# Side-chain edits in a minibinder against a DUF4178 domain-containing protein

The starting design was a helical minibinder of 75 residues, modelled against a DUF4178 domain-containing protein from Pseudomonadota, or possibly one domain of it.

Target sequence: MGFLQRLFGGGGRRLEHPVFGDLLLIRAKHGAYWEGETQLAGRPLTLAIEAPGESEPVPGQVAFFERYTQDPDLAFHKGEDLLVGEYEQWVRRQFPADWREAFEWVALSIPADGDEFKPWDLSFECLQDGTARRHFTCHIERGHVVRVEVSG

Starting binder: MEKLDKLLDAYDRLTPEEFAKGYADLGIDSPPVRFYAFREFRRRGILPGLKAVELAQALQNPELLAAAIEESRKQ

Predicted complex (target, then binder):
């Protein structure tokens, strides 16, 4: 067992999930969630999977994940109007016809039970020349995006 | 984000313990901000040998983060 493996092997609750891969349980003030990373079209997508009662992911969460990752246009469409507005305000350019020219989808939260009516979020990274990149987070409540938060 | 970027800019000038304490003092607890930190670590080449869950674990534990940085700098 190597030095780094000894450092990480004794701490934190871990799970190797057949769909999500390696997950680490994070205990935050507003609740527990599984944090991990997957690959989407060769690019990393960071996951936060709600874990009520610190339970393992359930089939509804797998179905939620597969629905959006198998059709990323569906994820973008959730926030399209607000994302386009924020992009044009911050970048000061017309939003392109293909959203993938403006954004990389970089993070997904998955609500408890995969219930889209519960709060969840998506984050897109803005593709810009040589500068610190802005993150556009869609906050979703009751099935629709209620705000876009811009960070960076 | 400004404080996080400033800390990351100072990485090479800080001891492992100073950097780890600085990160912990930021109190980053929300997934969007944690994910930004993950991508910045990778973009800047900080701890490039860690898997995602190992980095997530280090960012939860200052002693672990400092130890990982110390080991990384021996390479």
């Amino acid at each position: 067992m190597g030095f780094l493996q000894r450092l990480f092997g004794g701490g934190g609750r871990r799970l190797e999930h057949p769909v999500f891969g390696d997950l680490l349980l994070i205990r935050a003030k507003h609740g527990a969630y599984w944090e991990g990373e997957t690959q989407l079209a060769g690019r990393p997508l960071t996951l936060a999977i709600e874990a009520p009662g610190e339970s393992e992911p359930v089939p509804g969460q797998v179905a939620f994940f597969e629905r959006y990752t198998q059709d990323p246009d569906l994820a973008f469409h959730k926030g399209e109007d607000l994302l386009v507005g924020e992009y044009e305000q911050w970048v000061r350019r017309q939003f392109p016809a293909d959203w993938r020219e403006a954004f990389e989808w970089v993070a997904l939260s998955i609500p408890a039970d995969g219930d889209e009516f519960k709060p969840w979020d998506l984050s897109f990274e803005c593709l810009q020349d040589g500068t610190a990149r802005r993150h556009f987070t869609c906050h979703i409540e009751r099935g629709h995006v209620v705000r876009v938060e811009v960070s960076g | 984000m400004e404080k996080l970027d400033k800390l990351l800019d100072a990485y090479d000038r800080l001891t492992p313990e100073e950097f780890a304490k600085g990160y912990a003092d930021l109190g980053i607890d929300s997934p969007p901000v944690r994910f930004y930190a993950f991508r910045e670590f990778r973009r800047r080449g900080i701890l490039p040998g860690l898997k995602a869950v190992e980095l997530a674990q280090a960012l939860q534990n200052p002693e672990l983060l400092a130890a990982a940085i110390e080991e990384s700098r021996k390479q």

Binder helix 3 lay across the target's strands, with F35 against target E35, T46, L47, A48 and A107. Its R34 and R42 formed salt bridges to target E35 and E37, respectively. On helix 4, binder V53 met target R14 and D22 to L24, while helices 4 and 5 together cradled the target helix bearing F3, L4, L7 and F8.

All structures were computed, and each effect reflects how a predicted interface was rated, with nothing measured. Each step edited the best binder so far, called the parent sequence.

## 1. M1Q/F35L/F38K/Q60S

M1Q/F35L/F38K/Q60S is expected to help, and it became the parent sequence. On helix 3, binder F38 had lacked a steady partner, whereas K38 formed a salt bridge with target E35. The smaller L35 kept target T46 and A107 and traded its other contacts for V106 and H135. Binder Q1 stayed against target S151, and S60 only grazed I26. The new charge pair was a plausible contributor, though it was not tested alone.

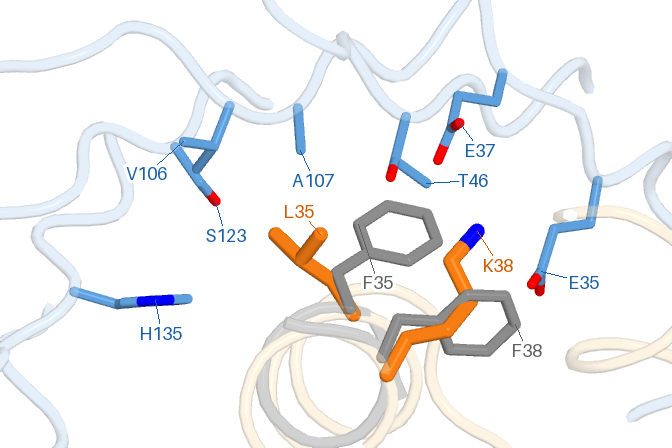
Binder edits F35L/F38K, with old side chains gray and new ones orange, near target E35, T46, V106, A107 and H135 in blue. In every panel, a dashed line is a polar contact in that particular model; the text counts only contacts that most of the models share.

## 2. R43Q/E71I

R43Q/E71I is expected to hurt badly and was dropped. Binder R43 on helix 3 had paired with target E125, despite lying against the like-charged R133, and binder E71 on helix 5 had rested on target F3 and L4. The variant could not be placed reliably. Neutral glutamine cannot keep a salt bridge, which may have mattered, but either edit could have been responsible.

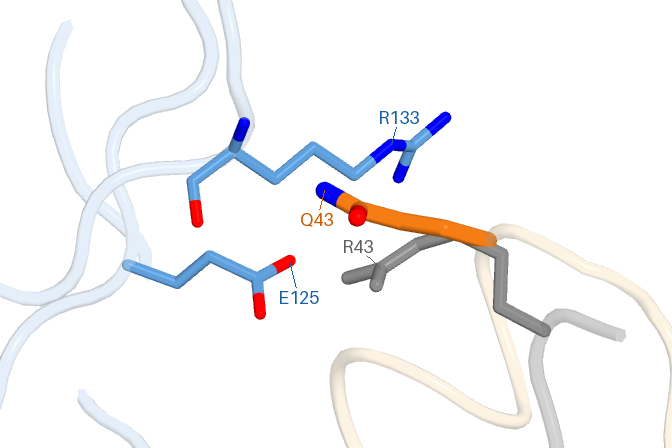
R43Q laid onto the parent's pose, beside target E125 and R133.

## 3. L35Y/K38Q/E54H

This step tried L35Y/K38Q/E54H, which is expected to hurt and was not kept. Binder Q38 offered target E35 a hydrogen bond in place of a salt bridge, probably a poorer match for a carboxylate. The larger, more polar Y35 held target T46 and A107 but lost V106 and H135, while binder H54 still met target F8. Elsewhere, binder P31 and R43 lost their packing with target A48 and R133.

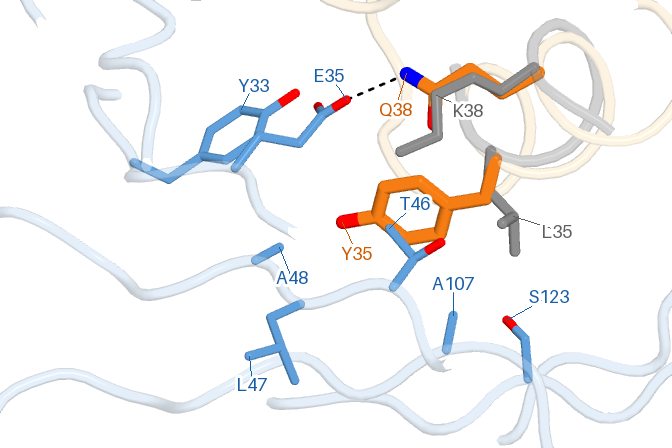
L35Y/K38Q with target E35, T46, A48 and A107.

## 4. R34I/Q57N/A58E/L64R

The parent sequence stayed in place after R34I/Q57N/A58E/L64R, a set expected to hurt severely. No dependable pose emerged. In the parent, binder R34 had paired with target E35, and Q57 on helix 4 had hydrogen-bonded to target R14 and the G11 backbone. Binder A58 and L64 had both covered target F8. Putting charges beside that ring, shortening the amide and removing the arginine could each have contributed.

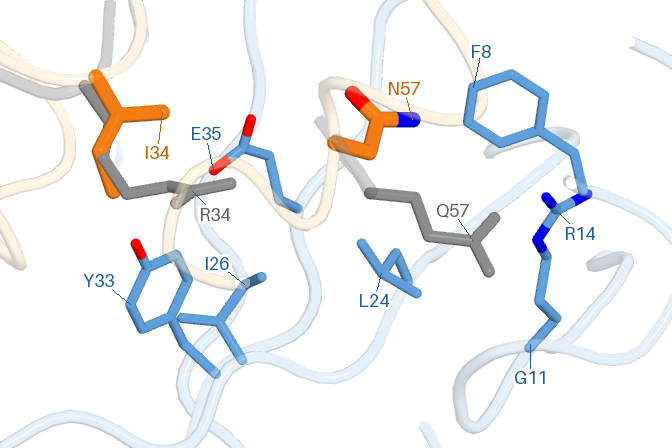
Q57N and R34I overlaid on the parent's pose, with target F8, G11, R14 and E35.

## 5. D5I/G27K

D5I/G27K is expected to help, so both edits were carried forward. Neither binder position, one in helix 1 and the other in a loop, touched the target steadily before or after. The contacts did not explain the gain.

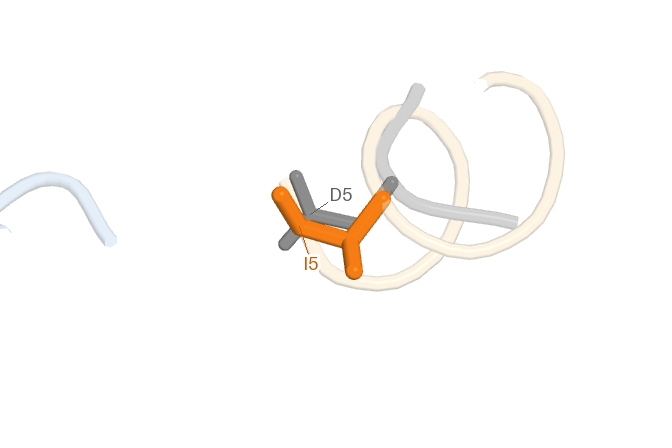
D5I on the binder, with no target residue close enough to draw.

## 6. R34W

On its own, R34W is expected to hurt, and arginine was retained. Binder R34 had made a salt bridge to target E35 and a hydrogen bond to target Y33, whereas tryptophan merely leaned on E35. Nearby, binder D29 and P31 lost packing with target A28, Y33 and A48, although V53 gained target L24. Aromatic bulk seemed a poor substitute for a charged hydrogen-bond donor here.

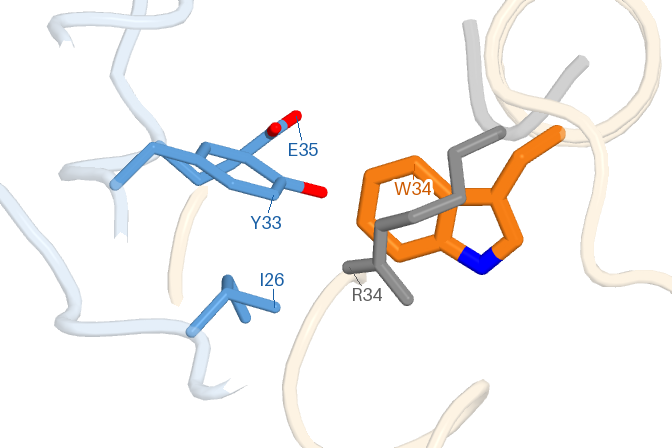
R34W beside target I26, Y33 and E35.

## 7. G22A/L35F/Y36I/L64I

G22A/L35F/Y36I/L64I was set aside, as it is expected to hurt. Binder F35 and I64 kept the partners of the leucines they replaced, and A22 on helix 2 had no steady contact. On helix 3, binder I36 held target H135 but lost G152. The shorter reach of isoleucine was one possible cause, though the contacts changed little.

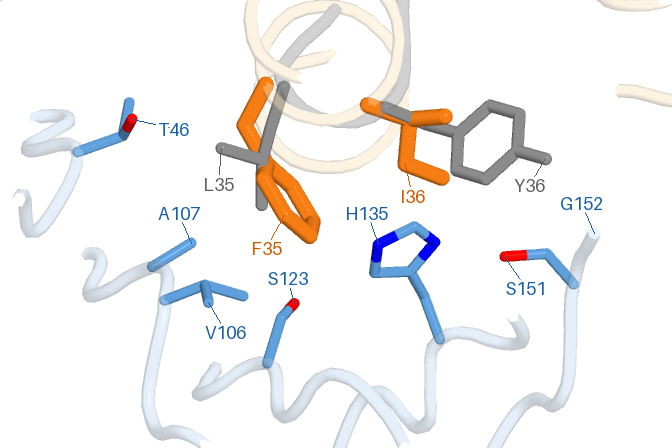
L35F/Y36I among target T46, V106, A107, H135 and G152.

## 8. P31M/V33K/E54M

Together, P31M/V33K/E54M are expected to hurt greatly, and none was kept. The binder shifted, with M31 touching target Y33 and T46 where proline had touched Y33 and A48. Binder K33 had no steady partner, and M54 remained on target F8. New contacts appeared, including a salt bridge from binder E71 to target R6, but binder D29, L50 and A52 lost packing with target A28, F8 and E37, respectively. Proline's rigidity may have helped to seat helix 3.

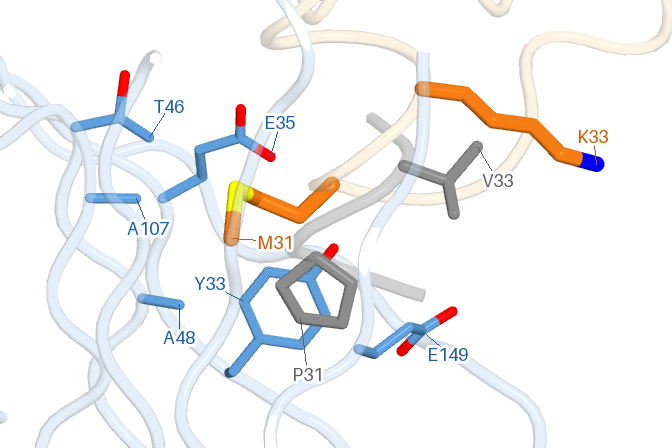
P31M/V33K near target Y33, E35, T46 and A48.

## 9. R34W/Q57Y/L64W

R34W/Q57Y/L64W is expected to hurt heavily and was discarded. Its placement on the target was uncertain. R34W alone had been less damaging, suggesting an added cost from the other edits. Binder Q57 had hydrogen-bonded to target G11 and R14, and L64 had fitted against target L7 and F8, where large rings may have been hard to accommodate.

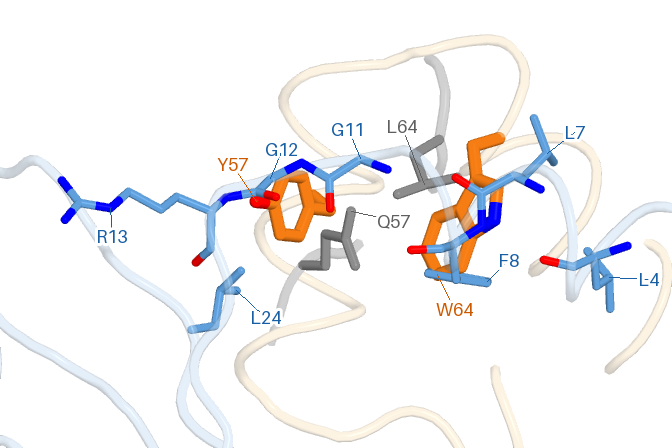
Q57Y/L64W superimposed on the parent's pose, with target L7, F8, G11 and L24.

## 10. D29T

The single loop edit D29T is expected to hurt, so the parent sequence stood. Binder D29 had rested on target A28 and hydrogen-bonded to the backbone of target K29. Threonine only brushed target A28 and Y33. Its neutral, branched side chain apparently could not reproduce the aspartate's fit against this target loop.

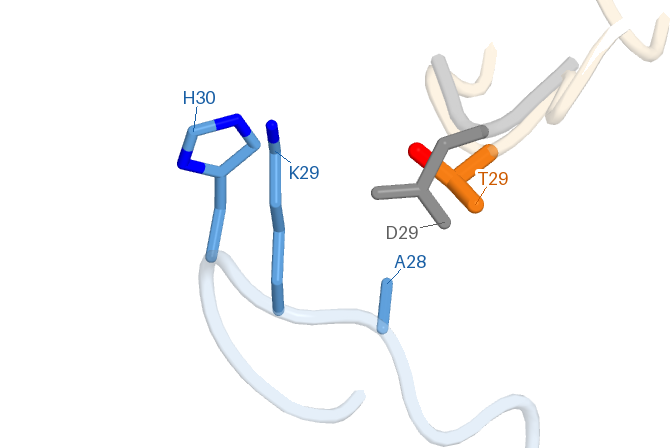
D29T next to target A28, K29 and H30.

## 11. K38A/R39K/Q57F/L64F

Next came K38A/R39K/Q57F/L64F, which is expected to hurt and was not adopted. Binder A38 gave up the salt bridge to target E35. Binder K39 kept target E125 but lost E104 and V106. F57 exchanged glutamine's hydrogen bonds for packing alone, on target L4, G12 and L24, and F64 kept target F8 without L7. Elsewhere, binder E54 gained a salt bridge to target R14 while binder R42 lost its own to E37. The thinner polar network may have outweighed the new contacts.

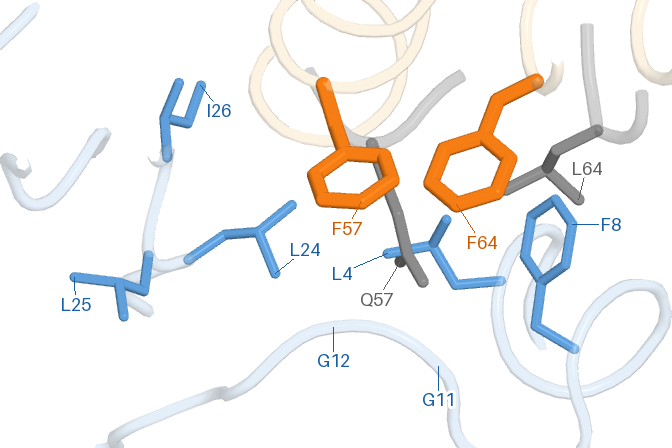
Q57F/L64F with target L4, F8, G11, G12 and L24.

## 12. D29H/L35F/R42N

D29H/L35F/R42N is expected to help and gave the new parent sequence. Binder F35 settled on target E35, T46 and A48, leaving V106, A107 and H135. Binder H29 only skimmed target K29, N42 lost the salt bridge to target E37, and P31 came off target A48. The phenyl ring may have suited this strand surface, but it had sat differently in step 7, and the contacts gave no clear account of the gain.

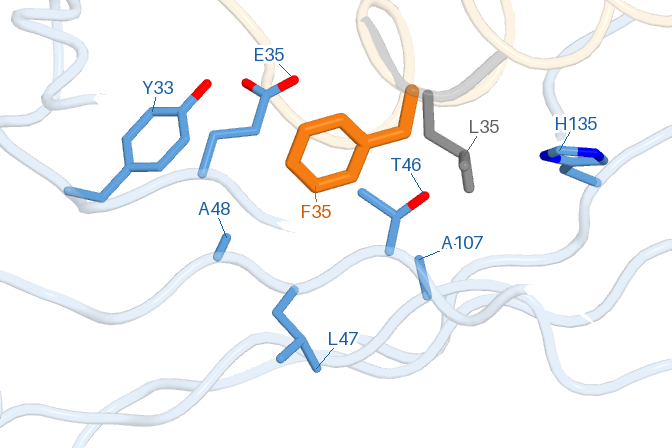
L35F among target E35, T46, A48, A107 and H135.

## 13. S30R/A52R/V53W/E71Y

S30R/A52R/V53W/E71Y is expected to hurt sharply and went no further. The prediction yielded no trustworthy pose. On helix 4, binder A52 had sat against target E37, and V53 against target R14, D22, L23 and L24, so much larger side chains may have crowded the strands. Binder S30, which had grazed target E149, and E71, which had met target L4, could also have played a part.

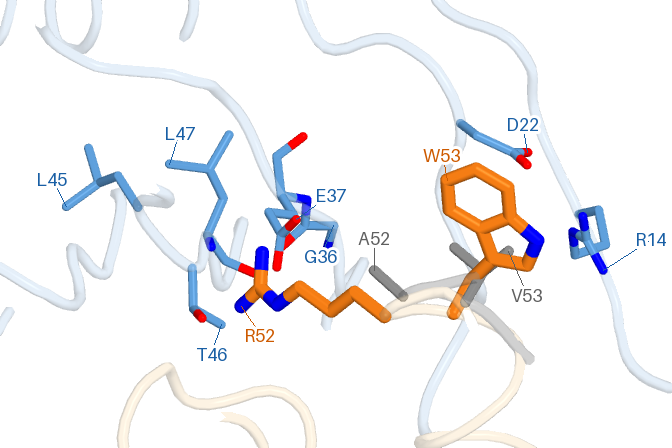
V53W and A52R laid onto the parent's pose, near target R14, D22, G36 and E37.

## 14. Y36F/R39K/E40Q/L64F

Y36F/R39K/E40Q/L64F is expected to hurt a great deal, leaving the parent sequence unchanged. Without the hydroxyl, binder F36 lost a hydrogen bond to the target A132 backbone, and it also left S151. Binder K39 again missed target E104 and V106, F64 again missed target L7, and Q40 remained peripheral. Binder L50, E54 and Q57 all came away from target F8. These modest chemical changes seemed to loosen the strand and helix contacts at once.

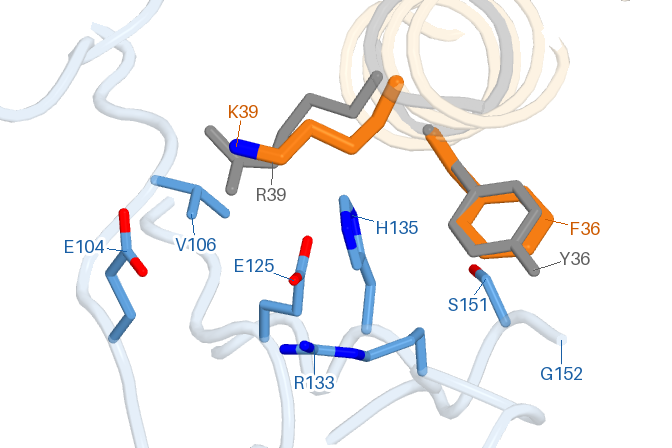
R39K and Y36F with target E104, V106, E125, H135 and S151.

## 15. H29D

H29D, a return to aspartate, is expected to help and was carried forward. Binder D29 lightly touched target A28 and K29, where histidine had reached only K29. A negative charge near that lysine may have been favorable, although no salt bridge appeared. This agreed with step 10 and implied that the gain in step 12 came from L35F, R42N or both.

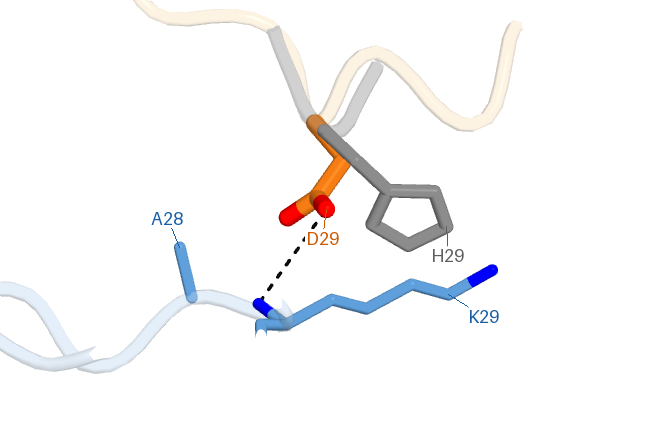
H29D beside target A28 and K29.

## 16. R39L

By itself, R39L is expected to hurt severely, and it was rejected. Binder R39 had bridged target E104 and E125 and lain against V106 and H135, despite the nearby positive charge of target R43. Leucine retained only H135. Binder F35 and V53 also lost some packing, while D29, P31 and R34 gained contacts. Arginine's long, forked side chain appeared able to span an acidic pair that lysine reached only in part and leucine could not engage.

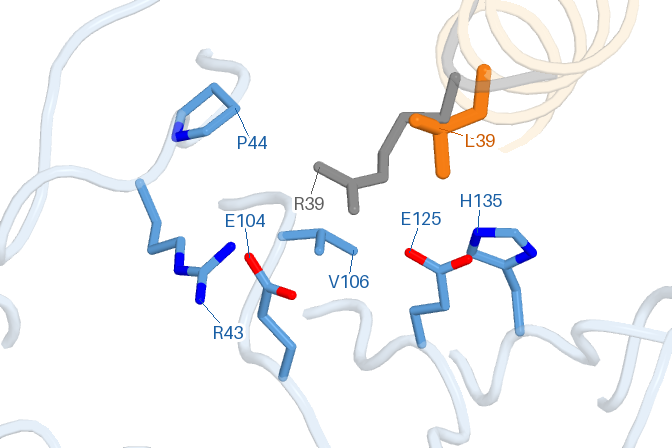
R39L among target R43, E104, V106, E125 and H135.

## The final design and what the predictions favor

The best of the series was the variant from step 15: QEKLIKLLDAYDRLTPEEFAKGYADLKIDSPPVRFYAKREFNRRGILPGLKAVELAQALSNPELLAAAIEESRKQ

It differed from the start by M1Q/D5I/G27K/F38K/R42N/Q60S, a combination expected to help greatly, and its interface was predicted with confidence.

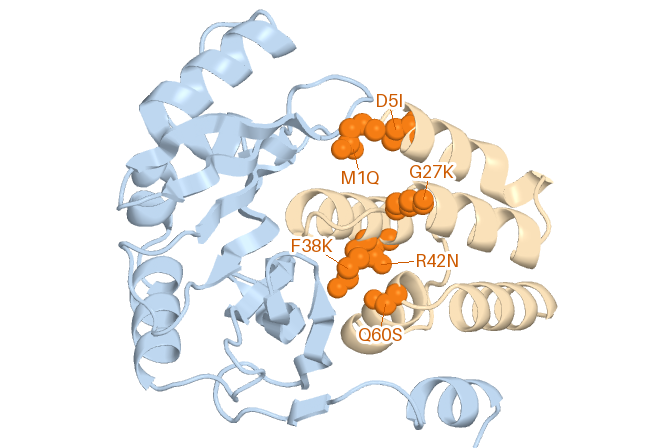
The final complex, with the target pale blue, the binder pale orange and side chains that differ from the start as orange spheres.

Against the target's acidic strands, the predictions favor positive side chains on binder helix 3. Single edits gave the clearest support to R39, facing target E104 and E125, and to R34, facing target E35. They also favored aspartate over threonine or histidine at binder loop position 29. Combined edits pointed less directly to binder K38, P31 and Y36, with phenylalanine or leucine at position 35. The salt bridge from binder R42 appeared dispensable.

On binder helices 4 and 5, where all evidence came from combined edits, the predictions favor small A52 and V53 against the strands, hydrogen-bonding Q57 beside target G11 and R14, and nonpolar A58 and L64 around target F8. They argue against crowding these positions with large rings or charges, and against trading binder R34 or R39 for hydrophobic bulk.